The target is a bacterial protein containing a bifunctional deaminase-reductase C-terminal domain.

Target sequence: MKVILSMAISVNGIIATKEGSEDFLPHGNWIQFVKLVNKVGCFIWGRKTYEAVIRWEGDYLNDLKDAKKIIISHADLELKEGFTLAHSPEEALGKLENEGFKEVILTGGSTNNSEFAKRGLIDEVIFDINSVVIGEGIPVFAPANFEMKLKLVSMEKIDDNIQELRYKVLK

Starting nanobody, numbered sequentially along the chain: DVQLVESGGGLVQPGGSLRLSCAASESPVSSYILAWYRQGPGEQRELVAVILISGDIDYADSVKGRFTISRDNAKNMVYLLMSNLRPEDTAVYYCNRFNGEPWGQGTQVTVSS

This is the structural model for those sequences.
Amino acid sequence: MKVILSMAISVNGIIATKEGSEDFLPHGNWIQFVKLVNKVGCFIWGRKTYEAVIRWEGDYLNDLKDAKKIIISHADLELKEGFTLAHSPEEALGKLENEGFKEVILTGGSTNNSEFAKRGLIDEVIFDINSVVIGEGIPVFAPANFEMKLKLVSMEKIDDNIQELRYKVLK
Amino acid sequence: DVQLVESGGGLVQPGGSLRLSCAASESPVSSYILAWYRQGPGEQRELVAVILISGDIDYADSVKGRFTISRDNAKNMVYLLMSNLRPEDTAVYYCNRFNGEPWGQGTQVTVSS
């Protein structure tokens, strides 16, 4: 099972302000996520990411309607129709493997990213780097004891405000 | 599944404008992520524009500021308005679901004096 971490970040690796705001991230980040997820067919969010996105007004969840949607939470939750609960990274990947998926997009949040990293489960990393520096905020990886060595695979200028870096994780 | 048919291609002078149409049947255009692609002579097919179900729109860098994708739910149509056309825009243009198959016949656009 190939795990691709895909995150929109500031230049200094921040995914949200301390208050949890992602307002510094333009709509282009959502479009890139949707394109990637519709190509791969499935994604994983942590509980906080799920709770934030379901509060959005508009048809944003419909952009993802055909994708397999896994939410990781320690607690049992009632989820909106179309979402599947898992209690761990291993359970999430097991469910996806049982359905025949070969790849999955992991897209936060900070704690969930670090749980996958600690387990050595991340195979590729995609950073969409936005032209902003956030002095204090939530890092892309919550502090934890791990090291991931990366090999740069490609660099692409998406627009004037977004650069995309792709890495392979060296195991 | 949605069925899509492209039309509106033709011969146009450099700097000219042309509107391509994509007529949908069997399903509403509002239920799909829809895109325009093009394939020039000897080239691979490339994404030109995409419109999400949410209404968000993205363009290839080569056409930004010159092309406009739009959707008319009442007429069940998707359009590509092409302005300030260049010889490099010469291609067969296709309308499809994003990453969808099969491909239609497309519509030929030729930009030449």

Every structure and binding effect described here is a computed prediction, not a measurement.

The first trial is I53R, in the binder's CDR2, where isoleucine rests against the target's Asn62 and Lys65 and makes a backbone hydrogen bond to Asp63. Predicted affinity is severely compromised. Arginine adds hydrogen bonds to the target's backbone and a salt bridge to Asp66, but brings its positive charge close to Lys65, while the binder's Ser54 loses touch with the target's Tyr60. Those costs may outweigh the new bonds.

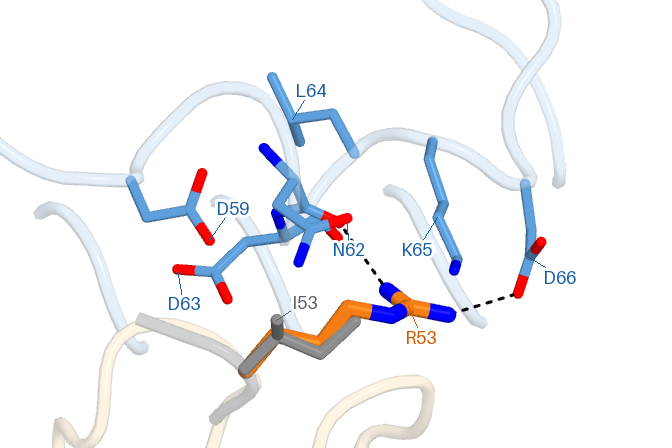
I53R beside target residues Asn62, Asp63, Lys65 and Asp66, with the old side chain in gray, the new in orange and the target in blue. Only one of the repeated predictions is pictured each time, with dashes for its possible hydrogen bonds; only those that persist from model to model count as bonds in the text.

Next comes F98Q in CDR3, where phenylalanine lies against the target's helical residues Lys35 and Asn38. When you put it into the binder, predicted affinity falls. Glutamine only grazes both residues, probably giving up the ring's nonpolar contact without a hydrogen bond in return.

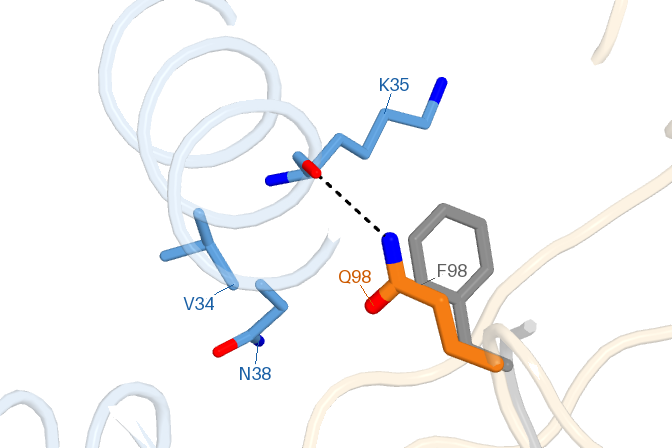
F98Q with the target's Val34, Lys35 and Asn38.

I53N replaces the binder isoleucine that touches the target's Asn62 and Lys65. This sequence is predicted to bind more loosely. Asparagine hydrogen-bonds to the backbone of Asn62 but no longer reaches Lys65. Isoleucine's contact with that lysine seems worth more than the added polar bond.

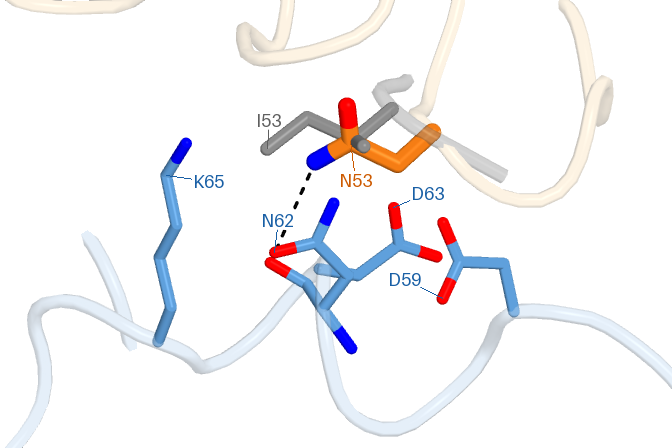
I53N near the target's Asn62, Asp63 and Lys65.

The fourth trial pairs S31D in CDR1 with F98L. The binder's Ser31 makes a backbone hydrogen bond to the target's Lys65, and Phe98 covers Lys35 and Asn38. Applied to the starting design, the pair favors predicted binding and becomes the current lead. Asp31 keeps the backbone bond, while Leu98 makes only glancing contact, so the contacts don't explain the gain. A negative charge near Lys65 might help, but neither substitution can be credited alone.

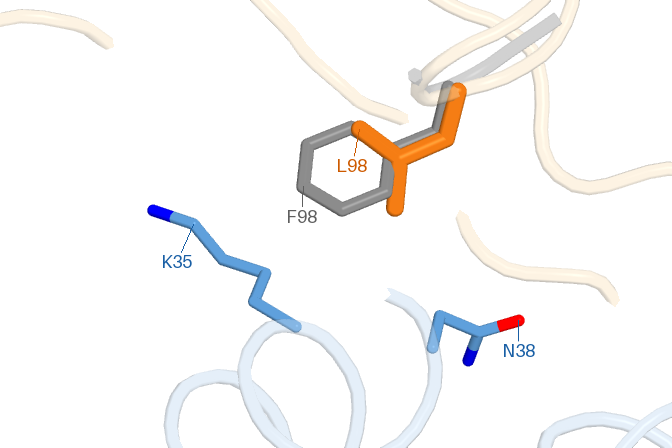
F98L with the target's Lys35 and Asn38.

I33L alters a CDR1 residue that touches the target's Asp63. Computed affinity improves, and the substitution joins the current lead. Leucine keeps that contact and also reaches Val34 and Asn38 on the target. The binder's Leu98 now settles against Asn38 too, and its Asn99 hydrogen-bonds to it. Moving the side chain's branch one carbon outward apparently helps CDR1 and CDR3 seat together on this helix.

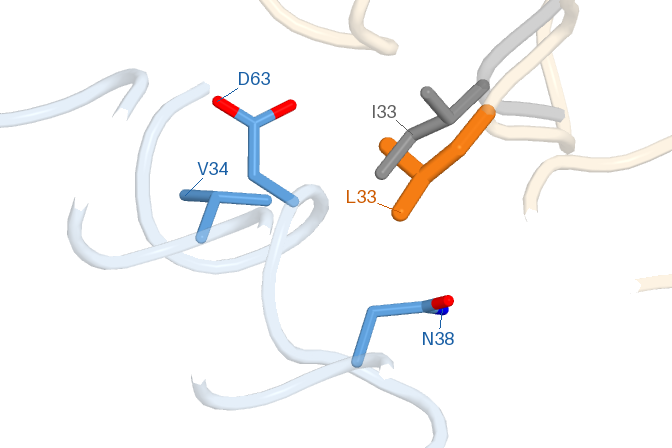
I33L among the target's Val34, Asn38 and Asp63.

I53N returns on this new background, where the binder's Ile53 touches the target's Asn62, Asp63 and Lys65. With it in place, predicted affinity falls sharply. Asparagine again bonds to the Asn62 backbone and misses Lys65. In addition, the binder's Leu33 leaves the target's Val34 and Asn38, and Asn99 loses its hydrogen bond. Ile53 may help position the neighboring loops as well as its own.

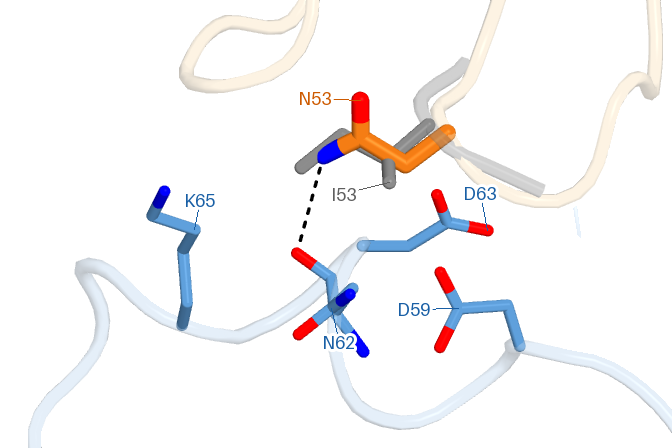
I53N on the updated binder, with the target's Asn62, Asp63 and Lys65.

The seventh trial combines L52Y and S54D in CDR2. The binder's Leu52 nestles among the target's Ile31, Val34 and Asp63, while Ser54 touches Tyr60 and hydrogen-bonds to Asp63 through both backbone and side chain. The double variant is predicted to bind far more loosely, and the model cannot place it reliably on the target. Tyrosine could be too bulky, and aspartate could repel Asp63, but this trial cannot separate the two.

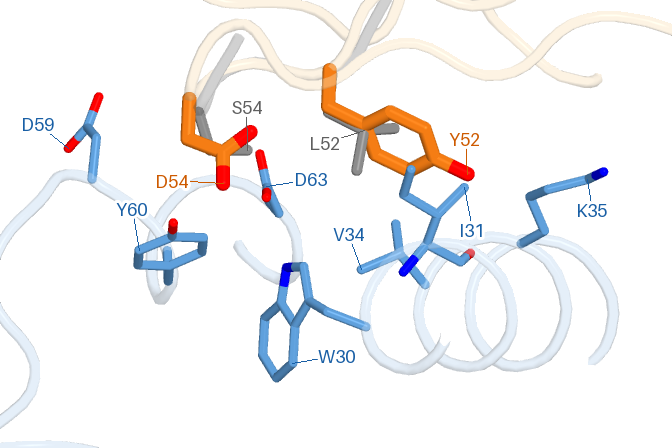
L52Y and S54D laid onto the earlier design's pose, with the target's Ile31, Val34, Tyr60 and Asp63.

L52Y is then tried alone, changing only the leucine that meets the target's Ile31, Val34 and Asp63. Applied to the current lead, it strongly disfavors predicted binding. Again no dependable binding arrangement emerges, plausibly because the ring overfills a leucine-sized space. Tyrosine is thus enough to account for the previous result, leaving the effect of S54D unknown.

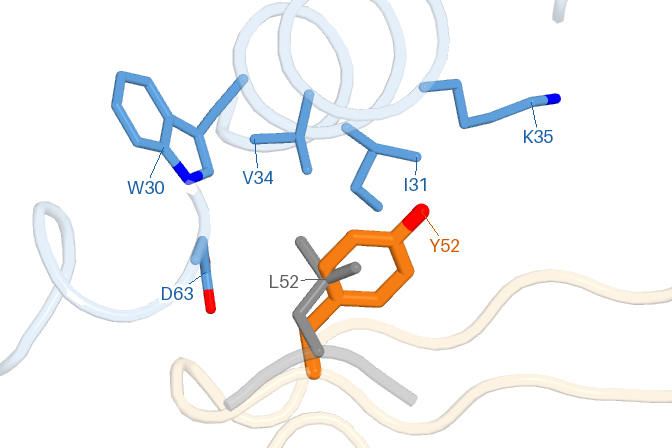
L52Y with the target's Ile31, Val34 and Asp63.

S54M and L98S arrive together, replacing the binder serine that bonds to the target's Asp63 and the leucine beside Lys35 and Asn38. Predicted affinity is compromised. Methionine touches the target's Asp59, Asn62 and Asp63 but forfeits the side-chain hydrogen bond, and Ser98 reaches only Asn38. Elsewhere the binder gains contacts with the target's Gln32 and Lys35, yet Leu33 loses Val34 and Asp63, Asn99 loses its bond, and the binder's Asp56 approaches the like-charged Asp63. Either substitution could drive this rearrangement.

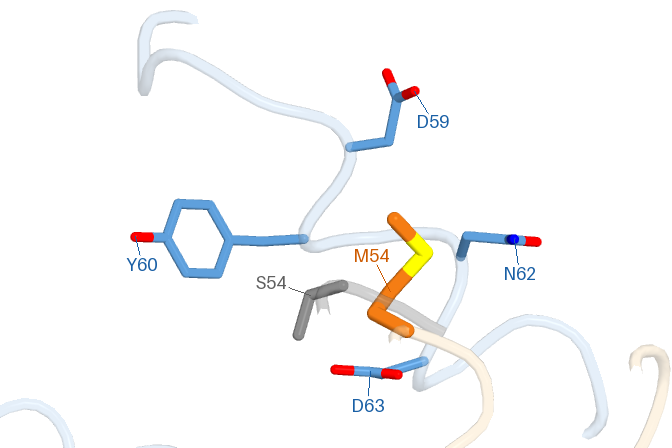
S54M with the target's Asp59, Tyr60, Asn62 and Asp63.

I53S shortens the binder side chain lying along the target's Asn62, Asp63 and Lys65. When it goes in, predicted affinity drops steeply. The model finds no trustworthy placement, so there are no new contacts to read. Serine presumably offers too little nonpolar surface to stand in for isoleucine.

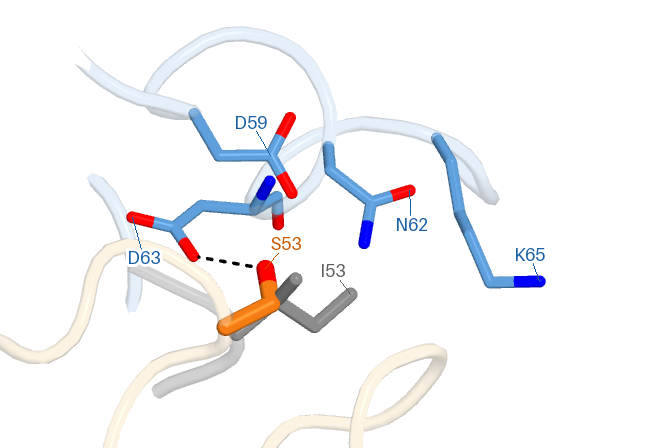
I53S near the target's Asn62, Asp63 and Lys65.

The next trial joins I53K, at that same binder isoleucine, with I57L, at a CDR2 residue that just brushes the target's Ile31. The sequence containing both is expected to bind much more loosely. Its position on the target is uncertain. Earlier trials make position 53 the likelier cause, though I57L is not tested separately.

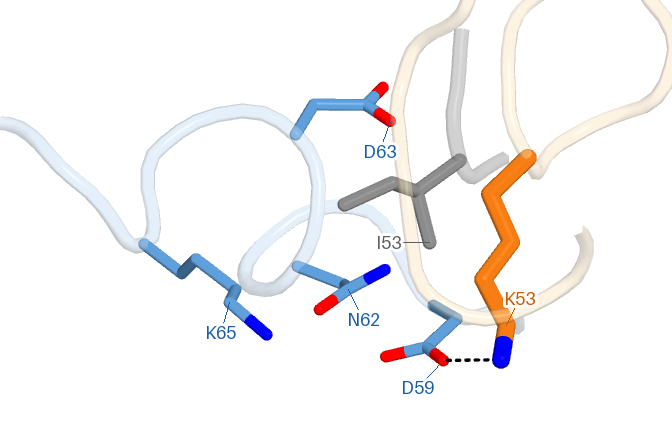
I53K with the target's Asn62, Asp63 and Lys65.

D56L changes a CDR2 aspartate that now contacts only the target's Ile31. Applied to the current lead, it favors predicted binding and is carried forward. Leucine spreads across the target's His27, Trp30 and Ile31. Aromatic and aliphatic side chains suit a nonpolar partner, and leucine probably covers them without the cost of stripping water from a charged group.

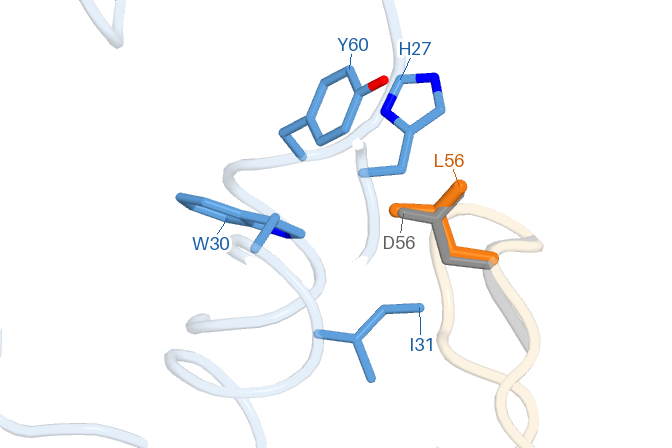
D56L with the target's His27, Trp30, Ile31 and Tyr60.

I53K now appears by itself, replacing the binder's isoleucine against the target's Asn62 and Lys65. Computed affinity is badly compromised. Lysine forms a salt bridge with the target's Asp66, but the contact with Lys65 disappears, as does the backbone bond from the binder's Asp31 to that residue. As with arginine, reaching Asp66 seems poor compensation for disturbing the fit around Lys65.

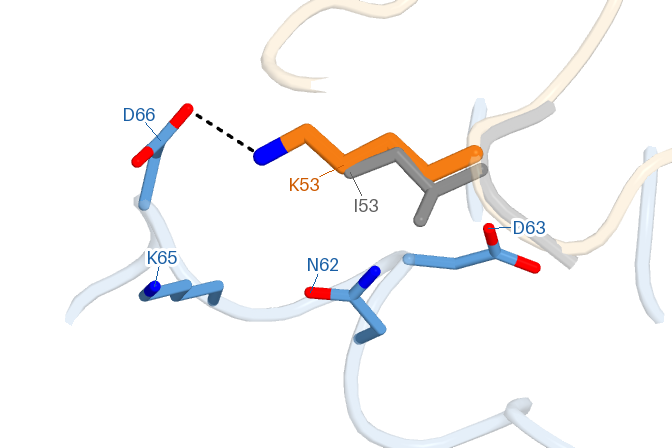
I53K with the target's Asn62, Asp63, Lys65 and Asp66.

N99Y replaces the CDR3 asparagine that hydrogen-bonds to the target's Asn38. With this in the binder, predicted affinity roughly holds, and the current lead stays as it is. Tyrosine lies across the target's Lys35, Asn38 and Lys39, but the hydrogen bond goes and the binder's Leu98 slips off Asn38. The gains and losses appear to cancel.

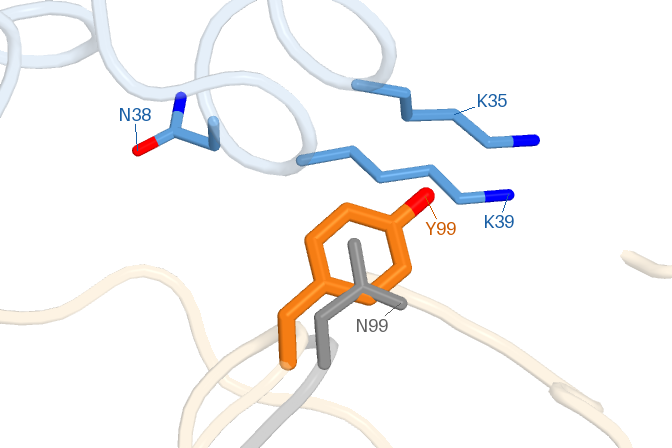
N99Y with the target's Lys35, Asn38 and Lys39.

L98I swaps in an isomer for the CDR3 leucine touching the target's Lys35 and Asn38. This sequence is predicted to bind far more loosely. Isoleucine keeps no lasting contact with the target, and the binder's Asn99 loses its bond to Asn38. Branching next to the backbone may shorten the side chain's useful reach or shift the loop, so being nonpolar is not enough here.

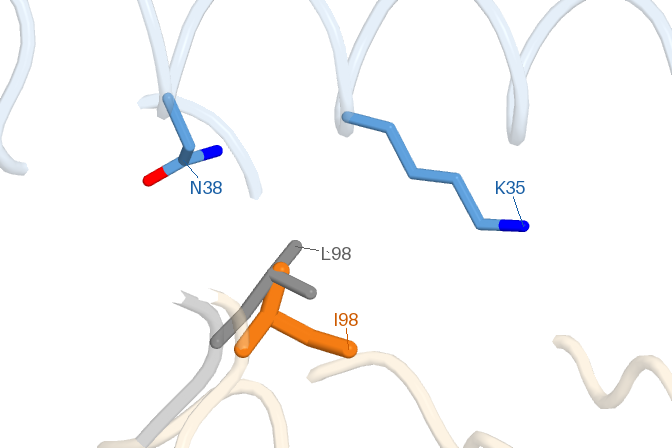
L98I with the target's Lys35 and Asn38.

L52M and L56S change two binder leucines, the first against the target's Ile31, Val34 and Asp63, the second against His27, Trp30 and Ile31. Together they strongly disfavor predicted binding. Methionine keeps the same partners, while serine trades the nonpolar patch for a hydrogen bond to His27. The binder's Leu33 and Asn99 also lose their hold on the target's helix. Uncovering the patch is a plausible cause, but methionine may share the blame.

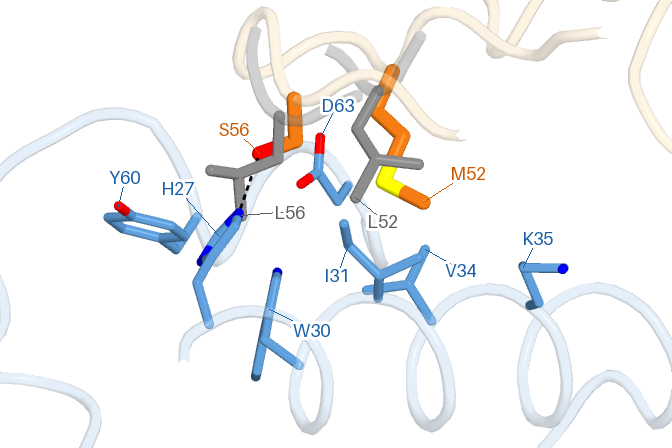
L52M and L56S with the target's His27, Trp30, Ile31, Val34 and Asp63.

S54A removes the hydroxyl from the binder serine that now touches the target's Asp59 and hydrogen-bonds to Asp63. Predicted affinity is compromised. Alanine keeps the backbone bond and contacts the target's Asp59 and Tyr60, but cannot make the side-chain bond. This small change suggests that the hydroxyl itself matters, consistent with the earlier methionine variant.

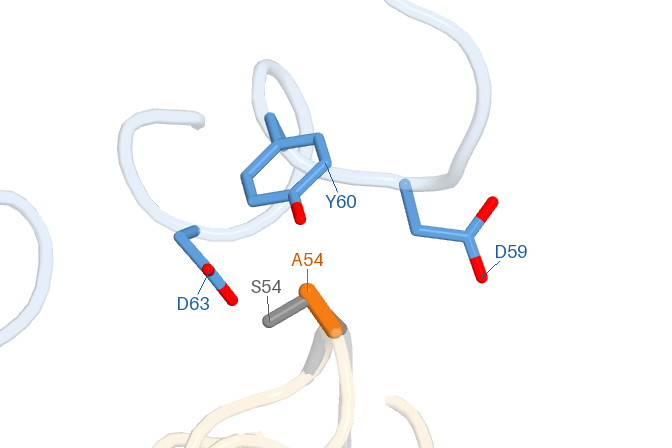
S54A with the target's Asp59, Tyr60 and Asp63.

I53L puts leucine in place of the binder isoleucine beside the target's Asn62 and Lys65. When you make this swap, predicted affinity falls. Leucine retains both contacts and the backbone bond to Asp63, yet the binder's Leu33 loses the target's Val34, and Ser54 loses Asp59. Isoleucine's particular shape seems to help hold the surrounding residues in place.

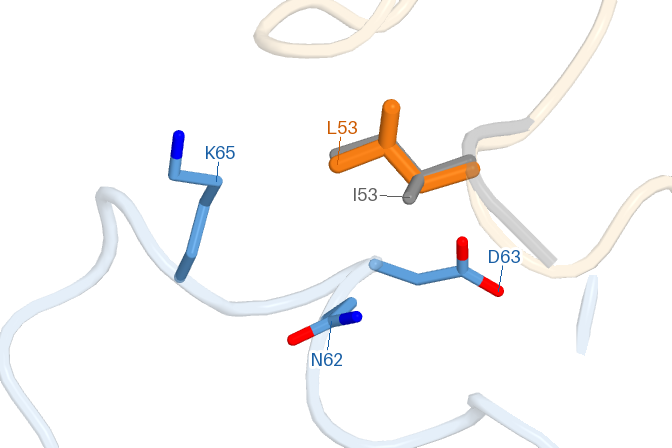
I53L with the target's Asn62, Asp63 and Lys65.

The best design overall carries S31D, I33L, D56L and F98L. It is predicted to bind far better than the starting nanobody, and its interface is modelled with confidence.

Final sequence: DVQLVESGGGLVQPGGSLRLSCAASESPVSDYLLAWYRQGPGEQRELVAVILISGLIDYADSVKGRFTISRDNAKNMVYLLMSNLRPEDTAVYYCNRLNGEPWGQGTQVTVSS

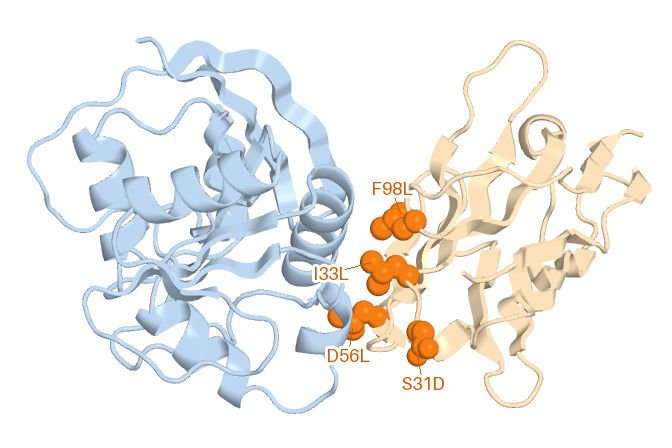
The final complex, with the target in pale blue, the binder in pale orange and side chains that differ from the start as orange spheres.

For this target, the predictions favor well-fitted aliphatic side chains along the helix running from His27 to Asn38. Leucine suits binder position 56 against His27, Trp30 and Ile31, position 52 against Ile31 and Val34, and position 33 against Val34 and Asn38. Leucine also serves at 98, beside Lys35 and Asn38, although its advantage over phenylalanine is never isolated. At binder position 53, next to the target's Asn62 and Lys65, isoleucine outperforms every replacement tried.

The favored polar contacts are specific. The target's Asp63 takes backbone hydrogen bonds from binder positions 53 and 54 and a side-chain bond from Ser54. The binder's Asp31 bonds through its backbone to the target's Lys65, and its Asp58, never varied, pairs with Lys35 and hydrogen-bonds to Gln32. Binder position 99 accepts asparagine or tyrosine about equally.

The predictions argue against positive or small polar residues at binder position 53, tyrosine at 52, losing the hydroxyl at 54, and glutamine or isoleucine at 98. They also discourage trading a snug nonpolar contact for an extra hydrogen bond or salt bridge, and treating leucine and isoleucine as interchangeable.